A phenylalanine on a loop, followed directly by an isoleucine, marks the binding site on the target, a protease complex subunit PrcB family protein from Flavobacterium. The site also takes in neighboring strands and helices, and the starting design is a 75-residue minibinder of three helices. All structures are computed rather than measured, as is every verdict on whether a change strengthens, weakens or maintains binding.

Target sequence: MKKIVLICSFLFLLMGCSSDESSEFNESAVQYSLIAQNDFSVSTTESFIESKLVIKDIKSWTTFLATINGQSQLTATFTETEIDFTKYQIIAVFDEIRHYGGYSVDITRIVENGNKIVIQVEHLKKGNIATVVTHPFHIIKMPRSNKKVIFKEIKT

Starting binder sequence: DSIAINLQFLLQRVINYYEDNADDDDDEVKSIAIFLLKGILKILKQYKDDPKIKKQVKLLIELAEDFKEKVESDQ

Modelled complex:
Amino acid sequence: MKKIVLICSFLFLLMGCSSDESSEFNESAVQYSLIAQNDFSVSTTESFIESKLVIKDIKSWTTFLATINGQSQLTATFTETEIDFTKYQIIAVFDEIRHYGGYSVDITRIVENGNKIVIQVEHLKKGNIATVVTHPFHIIKMPRSNKKVIFKEIKT
Amino acid sequence: DSIAINLQFLLQRVINYYEDNADDDDDEVKSIAIFLLKGILKILKQYKDDPKIKKQVKLLIELAEDFKEKVESDQ
Repeated sequence: MKKIVLICSFLFLLMGCSSDESSEFNESAVQYSLIAQNDFSVSTTESFIESKLVIKDIKSWTTFLATINGQSQLTATFTETEIDFTKYQIIAVFDEIRHYGGYSVDITRIVENGNKIVIQVEHLKKGNIATVVTHPFHIIKMPRSNKKVIFKEIKT
Repeated sequence: DSIAINLQFLLQRVINYYEDNADDDDDEVKSIAIFLLKGILKILKQYKDDPKIKKQVKLLIELAEDFKEKVESDQ
């Protein structure tokens, strides 16, 4: 696990600390559709990392589905699993493991400007007293873009 | 076991890093991506015979090897 944490920390530094090049462009809203949003119960001995992913090809997507499905059939609840990556791309956000139920991770807005796509991520549900271990996620489909995808976390 | 899922997340982050940056600073971006892919592959190969996850690990190794080959051929 320490090697995975180190690799994740390095990747976070590469992506999370990048400053804007130009934030003066006009923004336009991007429409997107739900694939899945839920939390799934994990054992208390599991350790999942927080992650924000852009999936742009069928091989990455089919590997992702096989890996996250494991033995749980989680992907059976997805609104669709066959994606035309010539037209679309997938955004998937996974929160850190929570030790209570009632948390969420939420893609609340997608905007496009001249050089980037900005994905707004929030945590609208703040937990409850149910003592279950959960891993919140939100997966959506949006139009394919060659623009760089930036995630903007809104803390409230 | 969560190791396969976490390695999938890390692998996808390396793919996204390369896709976002390869045009601007090709040699350095390639070197960083190959370094990270080698690290991920080393960890994945430690689990190739784990009966709980070997199917997922095999798929992840194939994806990582294919992507590493793509990065190395982008000259």

## Variant 1: L36I and L59A

Binder Leu36, in helix 2, rests against target Phe10 and Leu11, while Leu59, in helix 3, grazes target Thr63 and Ala66. With L36I and L59A, predicted binding is diminished. Ala59 still grazes Thr63, but Ile36 keeps no steady contact, and binder Tyr17 and Ile43 lose target Leu14 and Lys3, respectively. Isoleucine branches closer to the backbone and may not reach as leucine does, though Ala59 could also contribute.

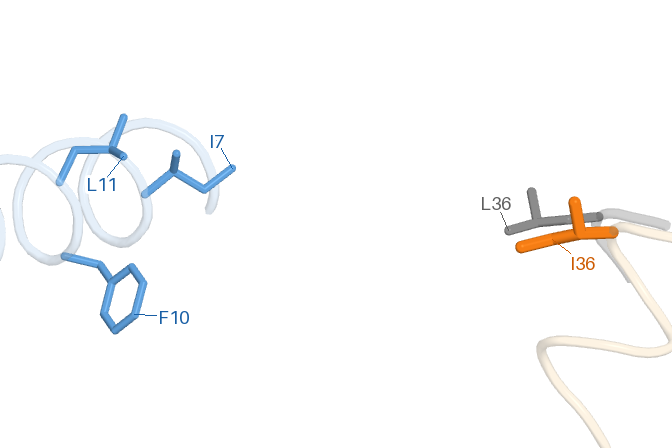
L36I beside target Ile7, Phe10 and Leu11, with the old side chain gray, the new one orange and target residues blue. Dashes in these pictures mark polar contacts in a single prediction; the discussion ignores those that don't recur across predictions.

## Variant 2: F9L and R13Q

In binder helix 1, Phe9 sits among target Ile49, Ser51, Leu53 and Phe94, and Arg13 brushes target Phe12, Met15 and Ser51 through Leu53. Engineered into the running best, F9L and R13Q are predicted to loosen binding greatly. No reliable bound arrangement emerges. Leucine may underfill the space occupied by the aromatic ring, but its effect cannot be separated from that of Gln13.

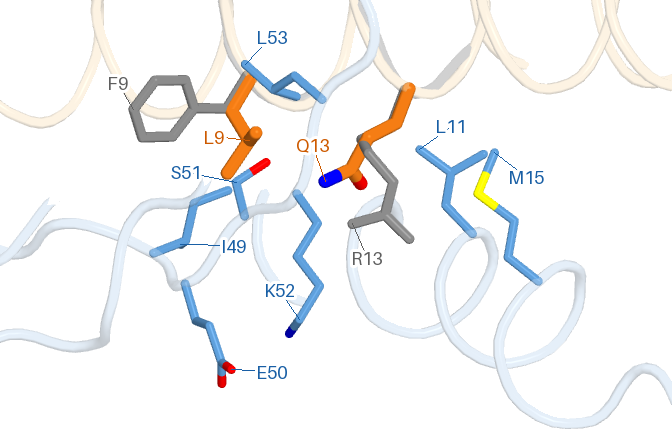
F9L and R13Q, overlaid on the earlier pose, near target Met15, Ile49, Ser51 and Leu53.

## Variant 3: L7F and Q12H

Binder Leu7 touches target Ile4. Gln12, also in helix 1, lies against target Leu53 and Ile55 and hydrogen-bonds to the backbone of Val54. In the prediction, L7F with Q12H makes the binder inferior to the running best. Phe7 finds no lasting partner, and His12 keeps the packing without the hydrogen bond. Binder Asn16 also loses its bond to Val54, and Tyr17 leaves target Leu14, although Asp66 settles against target Lys59. The lost backbone bonds are a plausible cause.

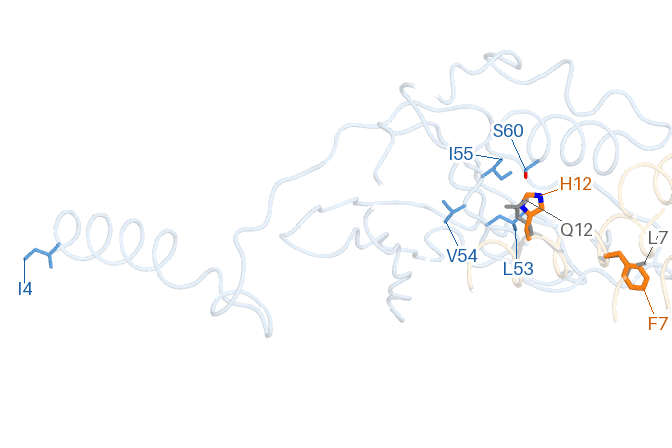
L7F and Q12H with target Ile4, Leu53, Val54 and Ile55.

## Variant 4: Q56T and D66K

In binder helix 3, Gln56 skims target Ala66, Thr67 and Gly70, and Asp66 forms a salt bridge with target Lys59. Together, Q56T and D66K are a large predicted loss for binding. The model cannot place this variant with confidence. Charge reversal at position 66 would turn attraction to Lys59 into repulsion, though the shorter, branched Thr56 may share responsibility.

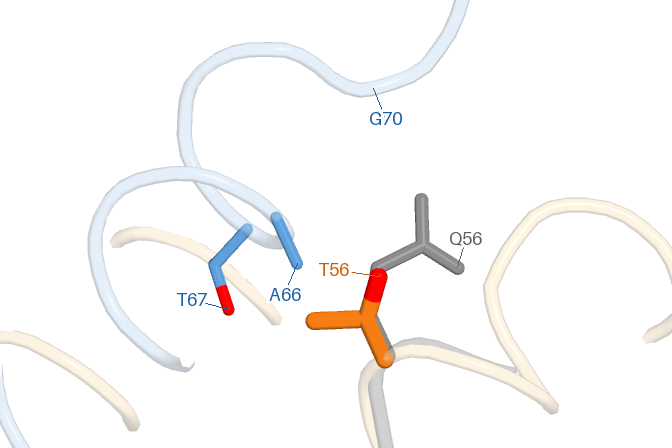
Q56T, overlaid on the earlier pose, beside target Ala66, Thr67 and Gly70.

## Variant 5: L36F and L60K

Binder Leu36 contacts target Phe10 and Leu11, and Leu60, in helix 3, leans on target Thr63. For the L36F and L60K mutant, computed binding is sharply diminished. Its position on the target is uncertain. A rigid ring might crowd the target's N-terminal helix, or lysine might bring an uncompensated charge to the interface.

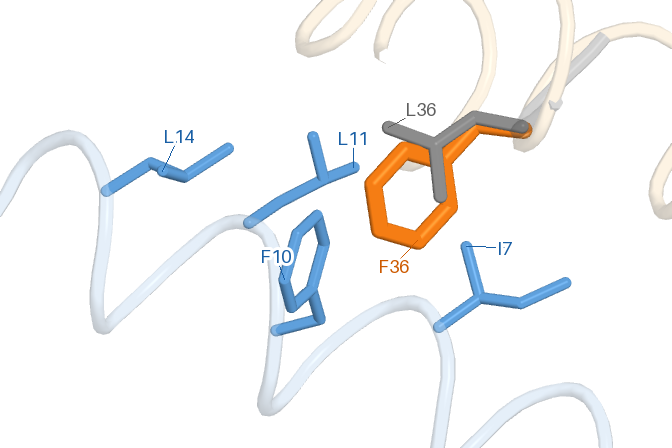
L36F, overlaid on the earlier pose, with target Ile7, Phe10, Leu11 and Leu14.

## Variant 6: L10E

Binder Leu10, in helix 1, nestles against target Cys8, Leu11 and Ile49. Introduced alone, L10E is expected to loosen binding severely. No trustworthy complex results. The likely reason is that a carboxylate must shed water to enter this nonpolar patch and finds no positive partner there.

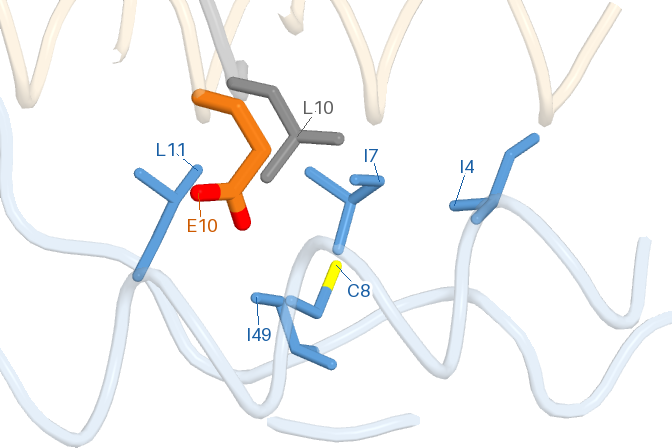
L10E among target Ile4, Ile7, Cys8, Leu11 and Ile49.

## Variant 7: N6L and K42I

Binder Asn6, in helix 1, hydrogen-bonds to the backbone of target Ser47 and Ile49 and lies against Phe48 and Ile49. Lys42, in helix 2, sits near the like charge of target Lys3. N6L with K42I presumably makes the binder far inferior to the running best, and the pose becomes indeterminate. Leucine resembles asparagine in size but lacks its hydrogen-bonding amide, a cost that may outweigh any relief of repulsion at position 42.

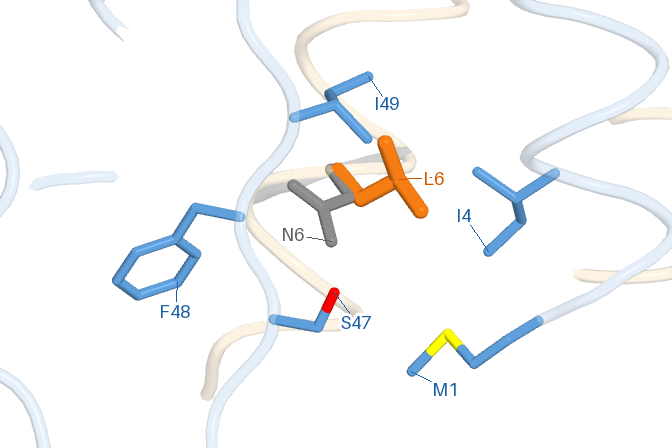
N6L, overlaid on the earlier pose, beside target Ser47, Phe48 and Ile49.

## Variant 8: N16E and I40L

Binder Asn16, in helix 1, touches target Val54 and hydrogen-bonds to its backbone, whereas Ile40, in helix 2, only brushes target Ile7. N16E with I40L is computed to be a major loss for binding. No dependable pose is found. Glutamate is longer than asparagine and ordinarily cannot donate a hydrogen bond, so it may suit the strand poorly. Leu40 could also disturb the binder's own packing.

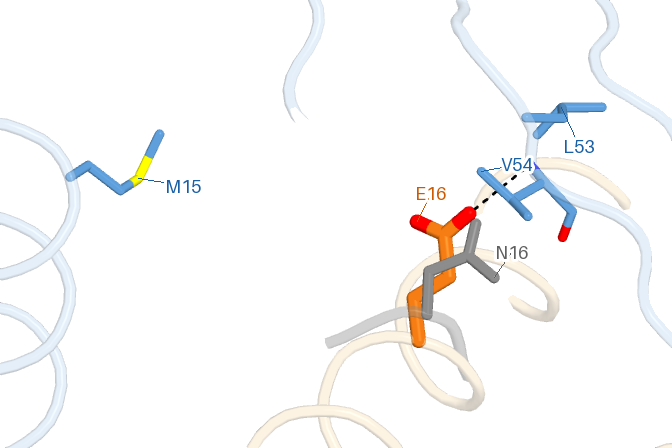
N16E near target Met15, Leu53 and Val54.

## Variant 9: I5V

Binder Ile5, early in helix 1, rests on target Phe48 and Thr67. In the I5V mutant, predicted binding is enhanced, and this variant becomes the running best. Val5 touches the same residues, so the contacts do not explain the gain. Removing a methylene group may ease a tight fit while keeping a branched, nonpolar surface.

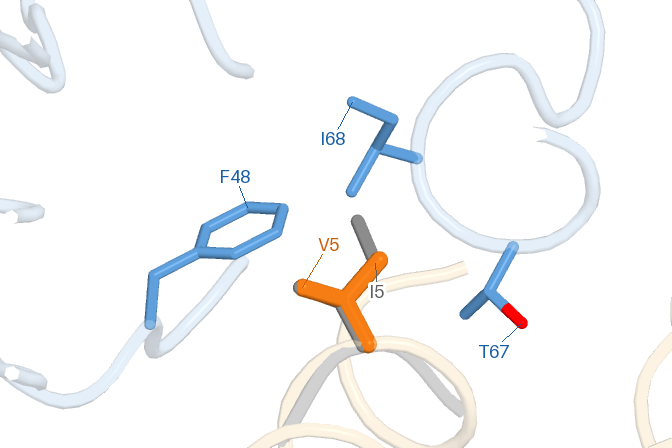
I5V with target Phe48, Thr67 and Ile68.

## Variant 10: Q12Y

Binder Gln12 meets target Leu53 and Ile55 and bonds to the Val54 backbone. Added to the running best, Q12Y loosens predicted binding markedly. Tyr12 retains Leu53 and Ile55 and reaches target Ser60 and Phe64, hydrogen-bonding to their backbones, but gives up the Val54 bond. Binder Gln8 and Gln56 gain interactions with target Thr67, and Leu10 with target Ile7, while Leu60 loses target Thr63. As with histidine, the missing bond to the strand may matter more than the contacts gained.

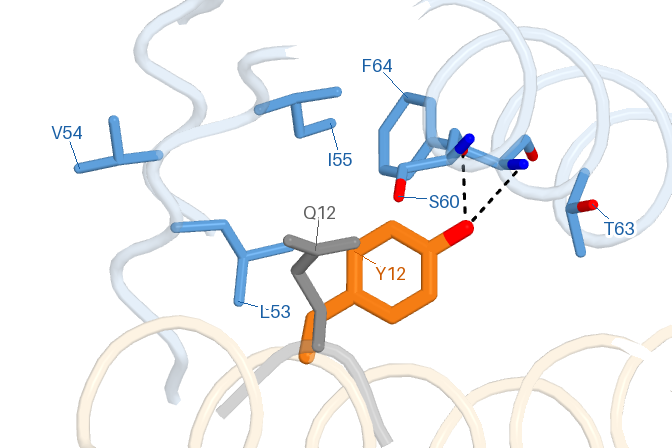
Q12Y among target Leu53, Val54, Ile55, Ser60 and Phe64.

## Variant 11: V5T and Q56F

Binder Val5 contacts target Phe48 and Thr67, and Gln56 lightly touches target Ala66, Thr67 and Gly70. By computation, V5T and Q56F leave the binder far inferior to the running best. The bound geometry is unresolved. Threonine keeps valine's shape but may put a hydroxyl where a methyl fits better, and Phe56 may be too bulky for its position.

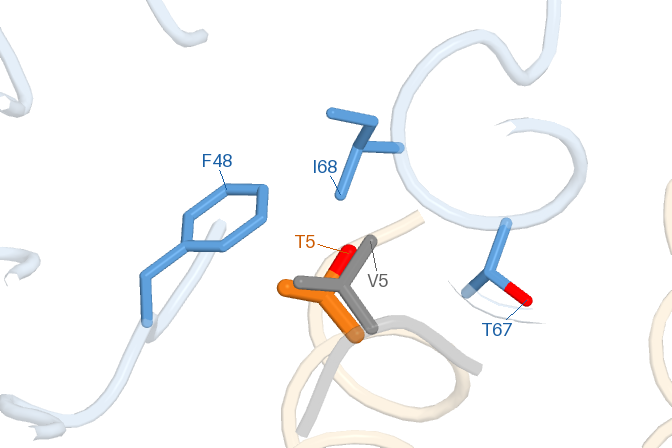
V5T, overlaid on the earlier pose, near target Phe48, Thr67 and Ile68.

## Variant 12: D1L and S2F

Binder Asp1, at the N-terminus, touches target Gln71 and lies near the like charge of target Glu46. Ser2, starting helix 1, contacts target Glu46 and Phe48. D1L with S2F is a steep loss for modelled binding, with no convincing placement on the target. Large nonpolar groups may crowd the loop, and removing aspartate and serine, both well suited to a helix start, may destabilize helix 1.

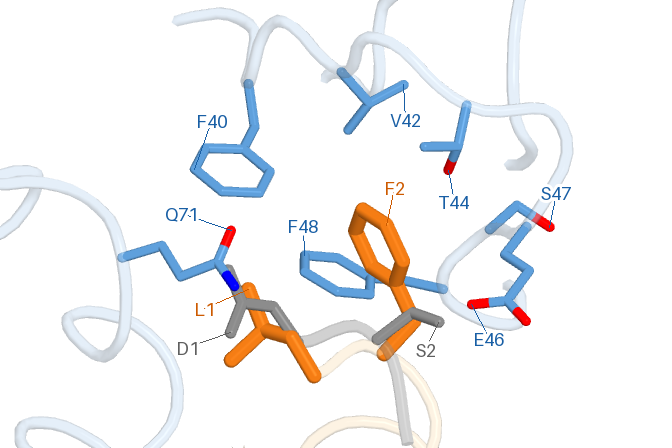
D1L and S2F near target Glu46, Ser47, Phe48 and Gln71.

## Variant 13: F9W and L10M

Binder Phe9 is surrounded by target Ile49, Ser51, Leu53 and Phe94, and Leu10 now touches target Cys8 and Ile49. The F9W and L10M mutant has greatly diminished predicted binding. The model settles on no credible pose. Both changes remain hydrophobic, so shape is the likelier problem: tryptophan may overfill the pocket, and flexible methionine may pack less snugly than leucine.

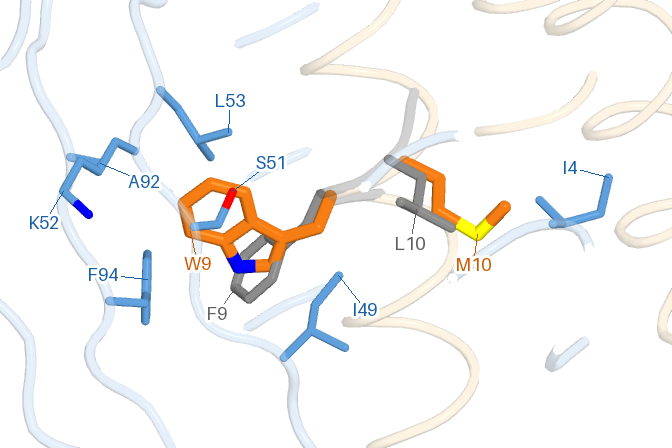
F9W and L10M, overlaid on the earlier pose, with target Ile4, Ile49, Leu53 and Phe94.

## Variant 14: D1Y and L59S

Binder Asp1 lies by target Glu46 and Gln71, and Leu59 skims target Thr63 and Ala66. Built into the running best, D1Y and L59S are predicted to loosen binding substantially. Tyr1 contacts target Phe48, Ile68 and Gly70 and hydrogen-bonds to the Ile68 backbone. Binder Ser2 gains a bond to target Glu46, and Ser59 still brushes Thr63. These contacts do not account for the decline. Perhaps Asp1 or Leu59 supports the binder's own fold.

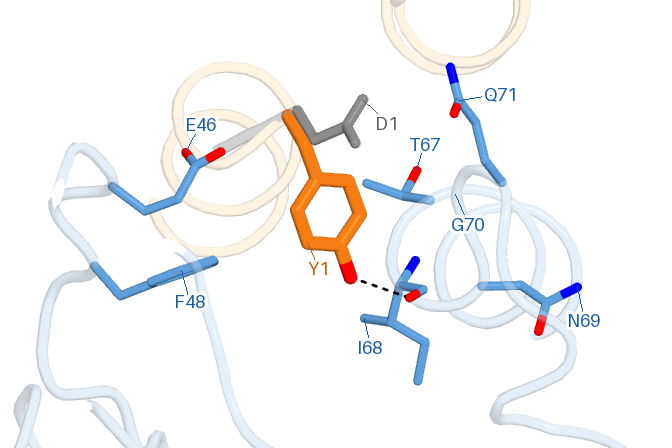
D1Y beside target Glu46, Phe48, Ile68, Gly70 and Gln71.

## Variant 15: F9W and L59Y

Binder Phe9 occupies the pocket of target Ile49, Ser51, Leu53 and Phe94, while Leu59 has only glancing contact with target Thr63 and Ala66. F9W with L59Y presumably makes the binder much inferior to the running best. Its docking is unreliable. Tryptophan has now accompanied large predicted losses with different partner changes, which suggests a close fit around phenylalanine, although Tyr59 may do harm too.

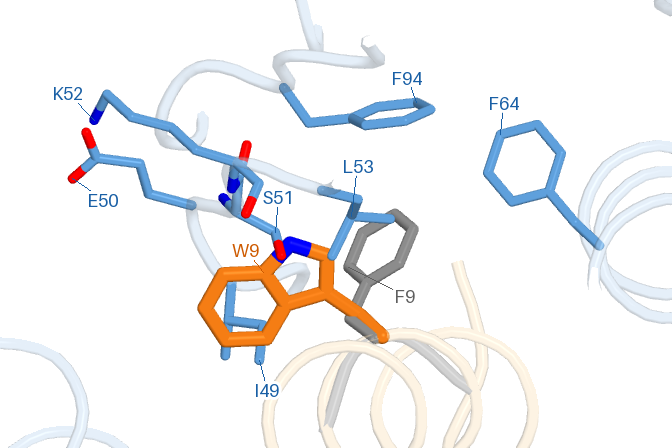
F9W, overlaid on the earlier pose, among target Ile49, Ser51, Leu53, Phe64 and Phe94.

## Variant 16: G39E and L60Q

Binder Gly39, in helix 2, has no consistent target contact, and Leu60 rests on target Thr63. G39E with L60Q is a large predicted gain for binding, and both changes join I5V in the running best. Gln60 hydrogen-bonds to target Thr67, and Glu39 just grazes target Ile7. Binder Gln8 now contacts target Thr63, and Leu10 reaches target Ile4 and Ile7. A neutral amide plausibly suits the threonine-bearing surface, while replacing glycine may stiffen helix 2. Neither change is tested alone, so the credit cannot be divided.

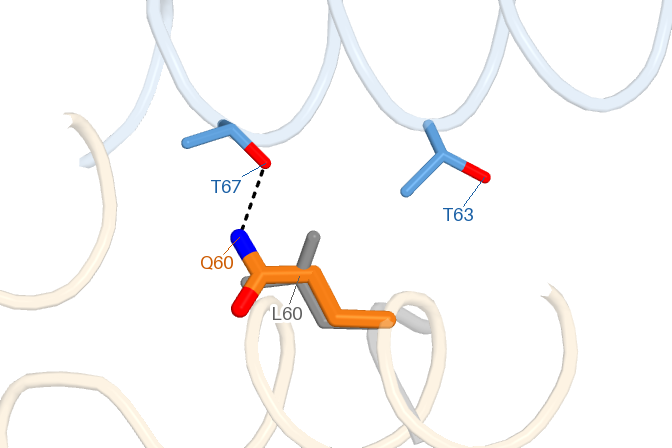
L60Q with target Thr63 and Thr67.

## Variant 17: E62D

Binder Glu62, in helix 3, makes only slight contact with target Lys59. In the E62D mutant, predicted binding is roughly preserved, and the change is not carried forward. Asp62 lies against Lys59 and forms a salt bridge with it, and binder Ile32 gains contact with target Phe10. The new ion pair may add little because binder Asp66 already engages that lysine.

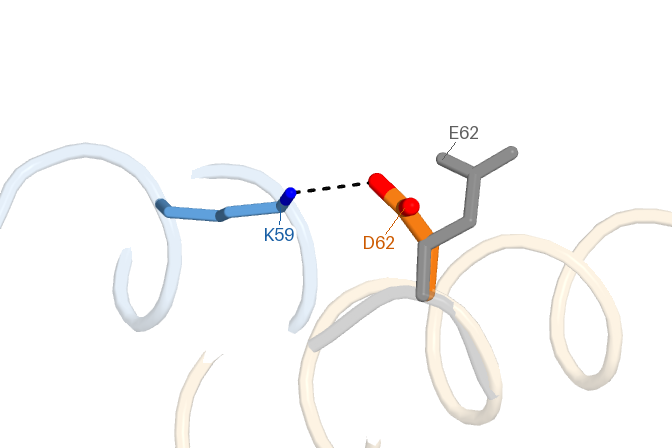
E62D beside target Lys59.

## The final design

The best design overall is variant 16, which carries I5V, G39E and L60Q. It has a confidently modelled interface and is predicted to bind far better than the starting design.

Final binder sequence: DSIAVNLQFLLQRVINYYEDNADDDDDEVKSIAIFLLKEILKILKQYKDDPKIKKQVKLQIELAEDFKEKVESDQ

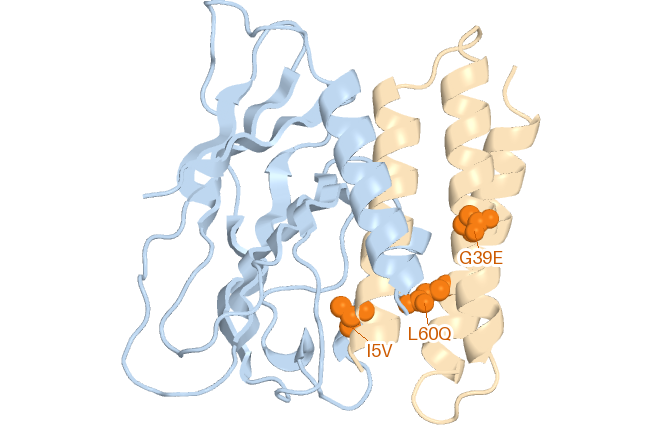
The final complex, with the target pale blue, the binder pale orange and side chains that differ from the start as orange spheres.

## What the predictions favor

Binder helix 1 carries most of the interface. The predictions favor valine at position 5 against target Phe48, phenylalanine at 9 against target Ile49, Leu53 and Phe94, and leucine at 10 against the target's N-terminal helix and Ile49. Around this nonpolar center, they favor amides that hydrogen-bond to the target backbone: binder Asn6 to Ser47 and Ile49, and binder Gln12 and Asn16 to Val54.

In the other binder helices, the favored combination has Leu36 against target Phe10 and Leu11, Glu39 in place of glycine, Gln60 bonded to target Thr67, and Asp66 paired with target Lys59. Either acidic residue serves at position 62.

The clearest changes to avoid, each tested alone, are glutamate at binder position 10 and tyrosine at 12. Paired changes also argue, less directly, against resizing Phe9, replacing Asn6 or Asn16, reversing the charge at 66, placing large hydrophobic residues at the N-terminus, or substituting Leu36 or Leu59. Added contacts alone do not ensure better predicted binding, and the models favor a close nonpolar fit that keeps the backbone hydrogen bonds intact.